Designing a minibinder against a DUF4177 domain-containing protein from Brevibacillus

Target sequence: MEKAIVFYKTRGKDQDEINQRQQTINEFISKKGWQLSKVVHDLEEFNGELLSGDYQYSVLYNTTDIRDFMERTHVYIINIRQGMKIYSAFLNMDITPAHLRKKFGVKLSTNNEDQRKN

Starting binder sequence: NFTELKEEFFINEIADLLEKAKKPTEKLIDYIEEEYEYFKSEFGEFSEETKKIYEEQLKKAKEKLNQ

Co-folded model of the target and the binder:
Amino acid sequence: MEKAIVFYKTRGKDQDEINQRQQTINEFISKKGWQLSKVVHDLEEFNGELLSGDYQYSVLYNTTDIRDFMERTHVYIINIRQGMKIYSAFLNMDITPAHLRKKFGVKLSTNNEDQRKN
Amino acid sequence: NFTELKEEFFINEIADLLEKAKKPTEKLIDYIEEEYEYFKSEFGEFSEETKKIYEEQLKKAKEKLNQ
């Protein structure tokens, strides 16, 4: 079973907002048939987990939890270099930036495409 | 002052999302409009070239939503 790591921020949100985010994410991951391996609420911890190489998928509630341009770009690049895909549970879609994959996916292209067929 | 890099990032992200969505949803269109206003509020007005690209992409997406 392929593993997903989850990130969304809780600071400044009431319990109903947090519960809705978690429920939305749980439903999304359940439909995909992935294992919800870890939920992280701190961006630095999230980046550290991405670098471990233990996961196939990142699941955000939505990109609005990473509004800083440089932070969002950094998360995207880490995912791409780790051979991971990024999803938005809110949008219910793969949000992995294809244009960044072309720029930063050189190591991914040397990996056999059988390892990450779209 | 909005740099060319930040505008390019936004336009490419929107293009990637719309390309992946065979038929865009209302949630996706609302998100795209929200991101445009957020980038504008944080980094200043987009160039006329970027505005034109954004408006054209958004118009096409709204047409697909209504099909």

All structures and binding outcomes here were predicted by computation, and none was measured in an experiment.

1. E35Q in the binder was predicted to be a large regression from the starting design. E35, on the second helix, had formed salt bridges with the target's R67 and R72, which Q35 only grazed, along with T64. Glutamine has nearly the shape of glutamate but no charge, so the lost attraction was the likely cause.

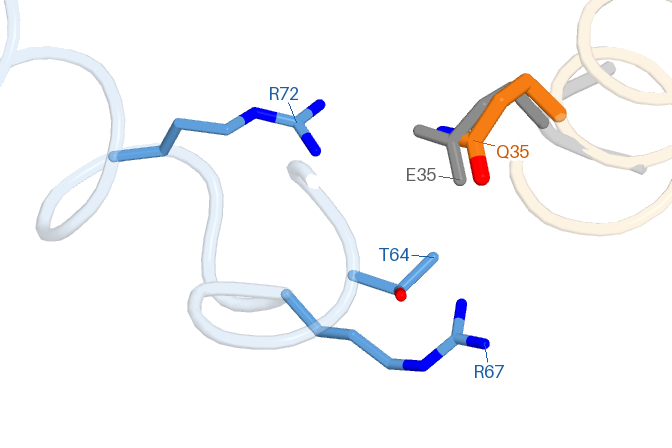
E35Q beside target T64, R67 and R72, with the old side chain in gray, the new one in orange and the target's residues in blue. Throughout, dashed lines are the polar contacts of just the one model drawn; the text goes by what most predictions agree on, which may be fewer bonds.

2. F43Y, compared with the starting design, produced tighter predicted binding. F43, on the second helix, had no lasting contact with the target. Y43 rested against target F69 and hydrogen-bonded to its backbone, so the added hydroxyl plausibly anchored the ring. Binder F2 also gained packing with target M70, and binder E13 with target Y76. This variant became the running best.

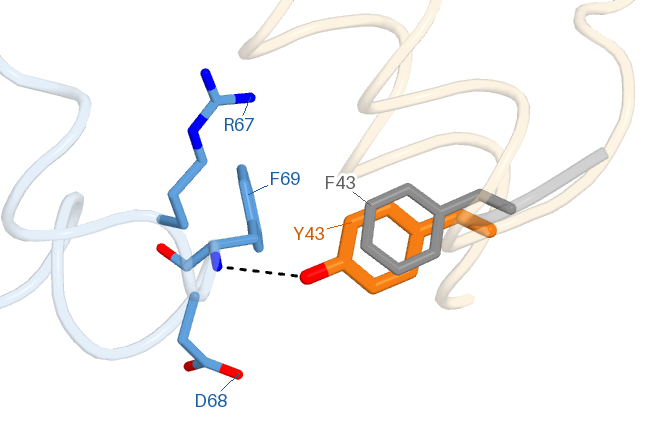
F43Y with target R67, D68 and F69.

3. The model estimated that K27R left binding essentially unchanged. K27, on the second helix, had leaned on target F90. R27 did the same and added a hydrogen bond to that residue's backbone, with no evident benefit. Lysine stayed.

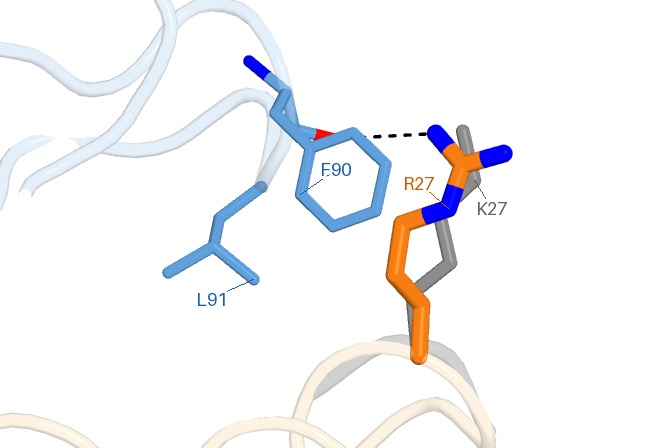
K27R with target F90 and L91.

4. E35Q, now in the binder carrying Y43, was a predicted regression from the running best. Salt bridges to target R67 and R72 again gave way to glancing contact, supporting the inference that charge mattered in this arrangement. Glutamate was retained.

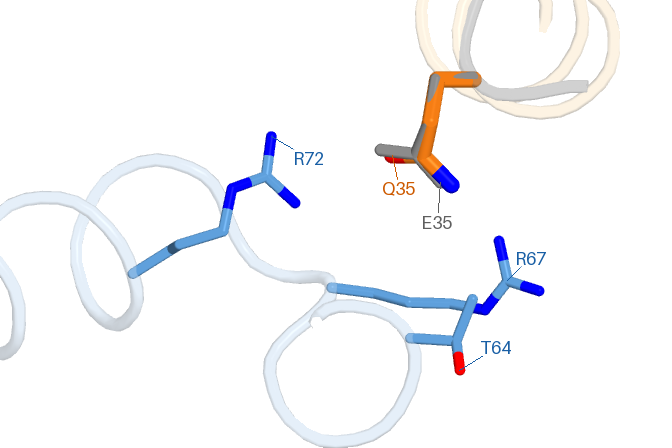
E35Q with target T64, R67 and R72.

5. K27E produced far looser predicted binding than the running best and was discarded. Lysine had lain against target F90, but with glutamate the model could not place the binder reliably, leaving no contacts to explain the result. Since arginine had been tolerated, the charge reversal may have been responsible.

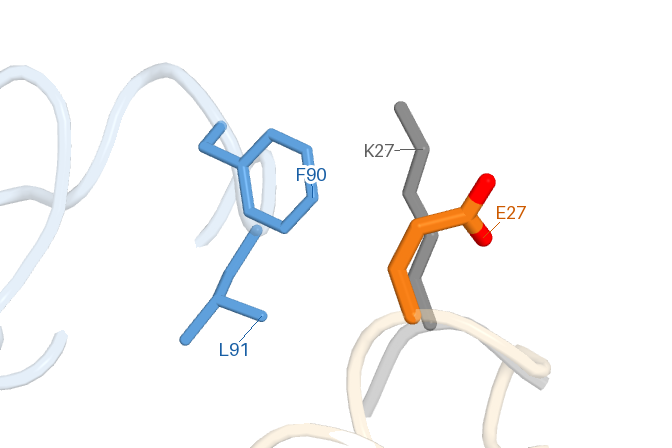
K27E with target F90 and L91.

6. The model estimated that E35D+F39M greatly diminished binding, and the pair was dropped. The shorter D35 kept the salt bridge to target R72 but lost the one to R67, which paired with binder E34 instead. M39, also on the second helix, touched target F69 as the phenylalanine had, while binder Y43 lost its hydrogen bond to the F69 backbone. The shortened reach, the missing ring or both could have been the cause.

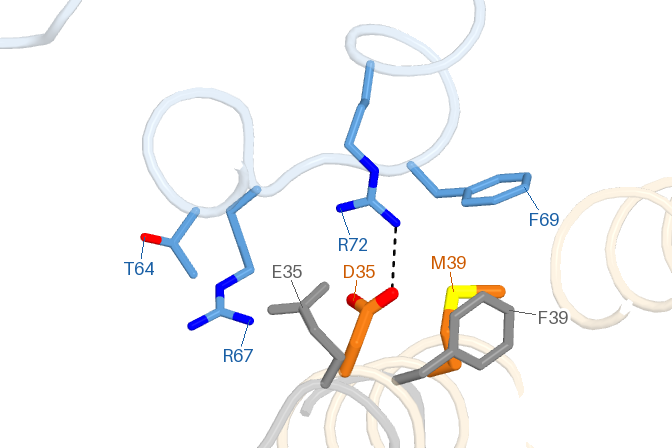
E35D+F39M with target T64, R67, F69 and R72.

7. Y31N brought no appreciable predicted change from the running best and was not adopted. Y31, on the second helix, had packed against target N62 and L91 and hydrogen-bonded to T63. N31 still touched L91 and hydrogen-bonded to N62 and T63. Binder E34 gained a salt bridge to target R67, and binder E35 a hydrogen bond to T63. A small polar side chain could apparently stand in for the ring.

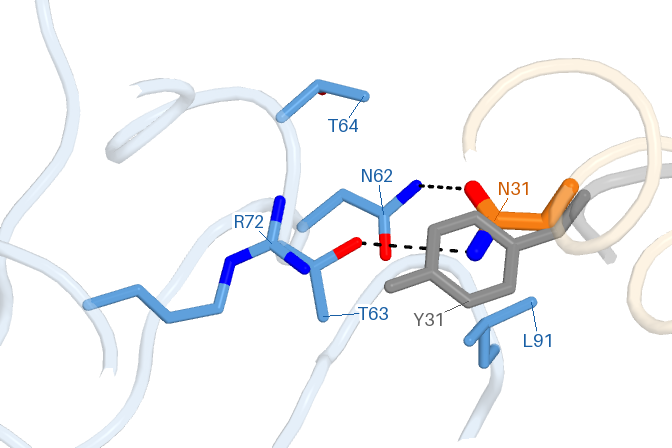
Y31N with target N62, T63, T64, R72 and L91.

8. D16L gave much weaker predicted binding than the running best. D16, on the first helix, had nestled against target P97 and A98, hydrogen-bonding to the backbone of A98 and H99 and to the H99 side chain. L16 retained only the contact with P97. These target residues lie at the start of a helix, where exposed backbone NH groups suit a carboxylate, and leucine probably left them unsatisfied. Aspartate stayed.

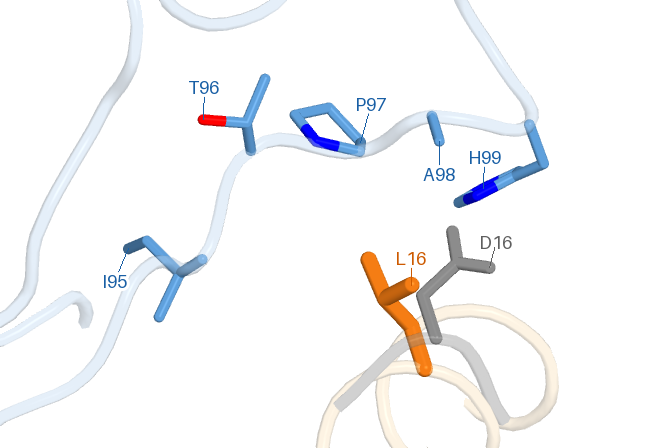
D16L with target I95, T96, P97, A98 and H99.

9. The model estimated that K20R boosted binding. K20, on the first helix, had lain against target D94, forming a salt bridge with it and hydrogen bonds to the backbone of D94 and T96. R20 preserved all of this and also reached M93. Its longer side chain and flat guanidinium group probably covered more surface while keeping the positive charge. This variant became the running best.

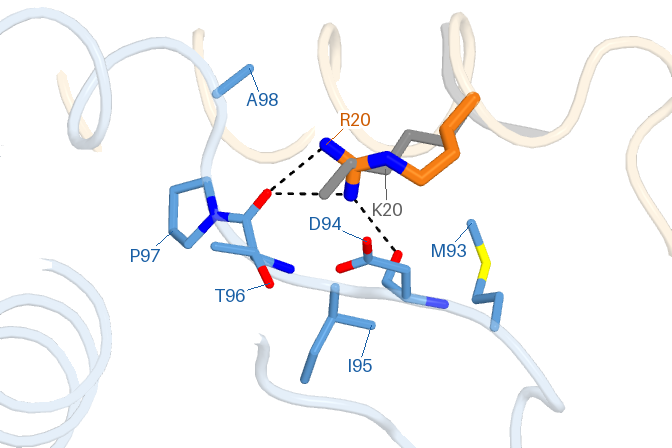
K20R with target M93, D94, I95, T96, P97 and A98.

10. F9Y+Y31T was a predicted improvement and became the running best. On the first helix, Y9 kept the phenylalanine's packing with target F69 and L100 but exchanged T73 for K103. T31 still touched target L91 and hydrogen-bonded to N62 in place of T63. Elsewhere, binder K6 moved from target F69 to M70, binder F10 met F69, and binder E13 gained a salt bridge to R72, while binder L17 and L28 lost contact with M93. The interface seemed to have resettled, and neither substitution could be credited alone.

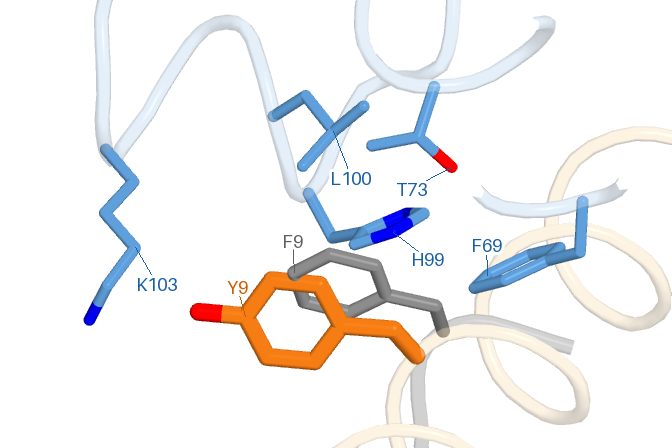
F9Y with target F69, T73, H99, L100 and K103.

11. E33K+E35Q produced predicted binding about equal to the running best and was not kept. Position 33, on the second helix, made no steady target contact with either side chain. By now E35 hydrogen-bonded to target T63 and lay against R72, forming a salt bridge with it but none with R67. Q35 lost only the salt bridge. The charge may have mattered less in this setting than in variants 1 and 4, although compensation by K33 could not be excluded.

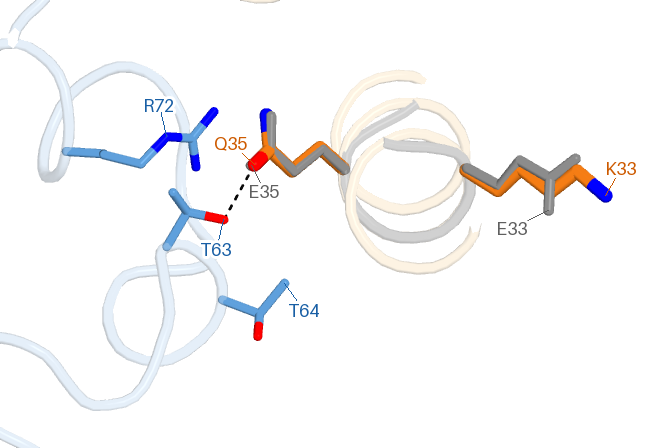
E33K+E35Q with target T63, T64 and R72.

12. The model estimated that K27R, in this later binder, made little difference to binding. Arginine again kept the contact with target F90 and added a hydrogen bond to its backbone, while binder E13 lost its packing with target Y76. An extra hydrogen bond evidently did not guarantee a gain, and lysine remained.

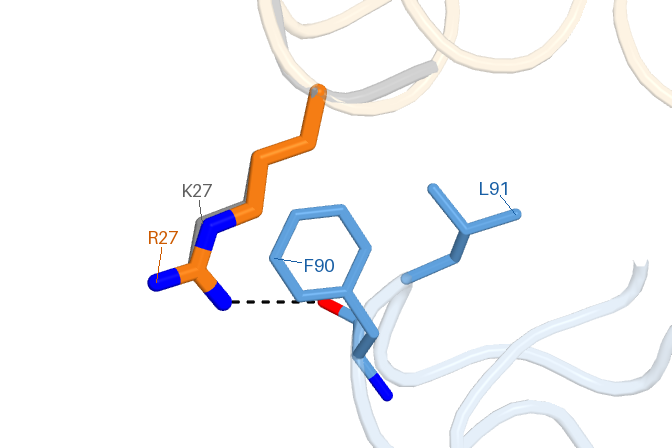
K27R with target F90 and L91.

13. R20S+E35Y was a predicted regression from the running best and was set aside. S20 kept a hydrogen bond to the backbone of target D94 but lost the salt bridge, the bond to T96 and the packing with M93 and D94. Y35 lay against target T63, T64 and R72 and hydrogen-bonded to T63, but could not form a salt bridge with R72. Variants 9 and 11 suggested that losing R20 was the costlier change, though neither substitution was tested alone.

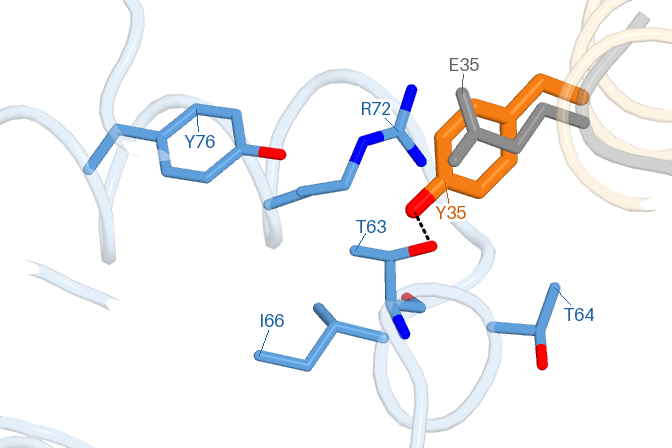
E35Y with target T63, T64, I66, R72 and Y76.

14. E42K+L58I gave roughly the same predicted binding as the running best and was not carried forward. E42, on the second helix, had sat near the like-charged target D68, whereas K42 touched it and formed a salt bridge. Position 58, on the third helix, made no lasting target contact before or after. The contacts did not explain why replacing a repulsion with an attraction brought no gain.

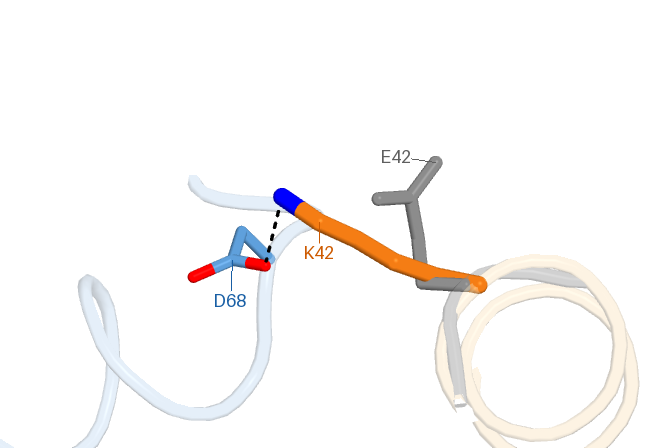
E42K with target D68.

15. The model estimated that L17F diminished binding. L17, on the first helix, had rested on target I95. F17 also reached T63 and M93, while binder E35 lost its packing with target R72. The larger ring may have crowded the site despite touching more of the target, and leucine stayed.

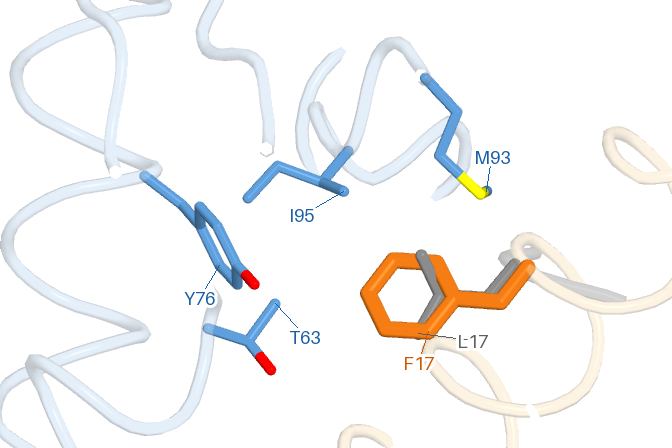
L17F with target T63, Y76, M93 and I95.

16. L28P was a large predicted regression from the running best and was rejected. P28 still touched target L91, as leucine had, but binder D16 lost its hydrogen bonds to target H99 and binder R20 lost contact with target M93. Proline lacks the backbone NH that a helix needs, so it may have distorted the second helix and shifted the first.

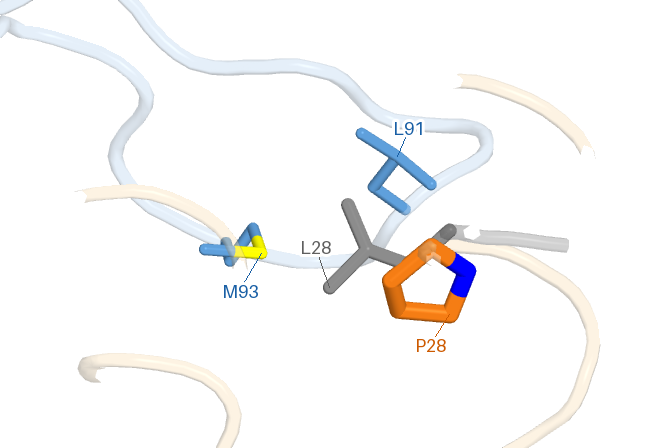
L28P with target L91 and M93.

The best design overall was variant 10, which carried F9Y+K20R+Y31T+F43Y. Its interface was modelled with confidence, and its predicted binding was far better than that of the starting design.

Final binder sequence: NFTELKEEYFINEIADLLERAKKPTEKLIDTIEEEYEYFKSEYGEFSEETKKIYEEQLKKAKEKLNQ

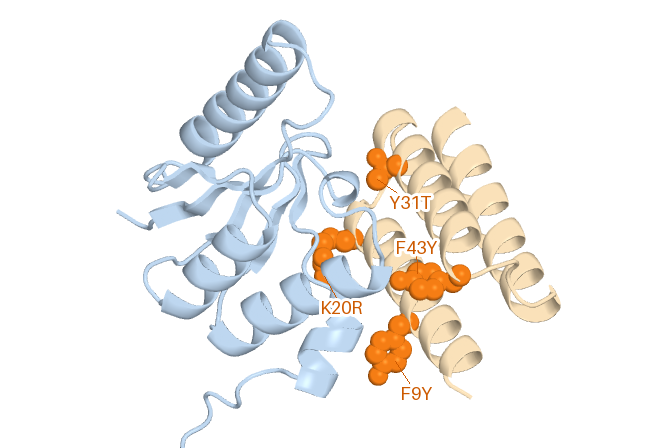
The whole final complex, with the target in pale blue, the binder in pale orange and the side chains that differ from the start as orange spheres.

On the binder's first helix, the predictions favored aspartate at 16 to hydrogen-bond with target A98 and H99, arginine at 20 to engage M93, D94 and T96, and leucine at 17 against I95. The final model also placed binder Y9 and F10 against target F69, and binder E13 between R72 and Y76, although 10 and 13 were never varied.

On the second helix, they favored lysine or arginine at 27 beside target F90, leucine at 28 against L91, and tyrosine at 43, which ended up hydrogen-bonded to D68. A small polar residue sufficed at 31 near target N62, with threonine favored in combination with Y9. Glutamate was the safest choice at 35 near target R72, especially when it also reached R67.

The predictions argued against a hydrophobic residue at 16, a bulky ring at 17, a negative charge at 27 and proline at 28, and against the pairs E35D+F39M and R20S+E35Y.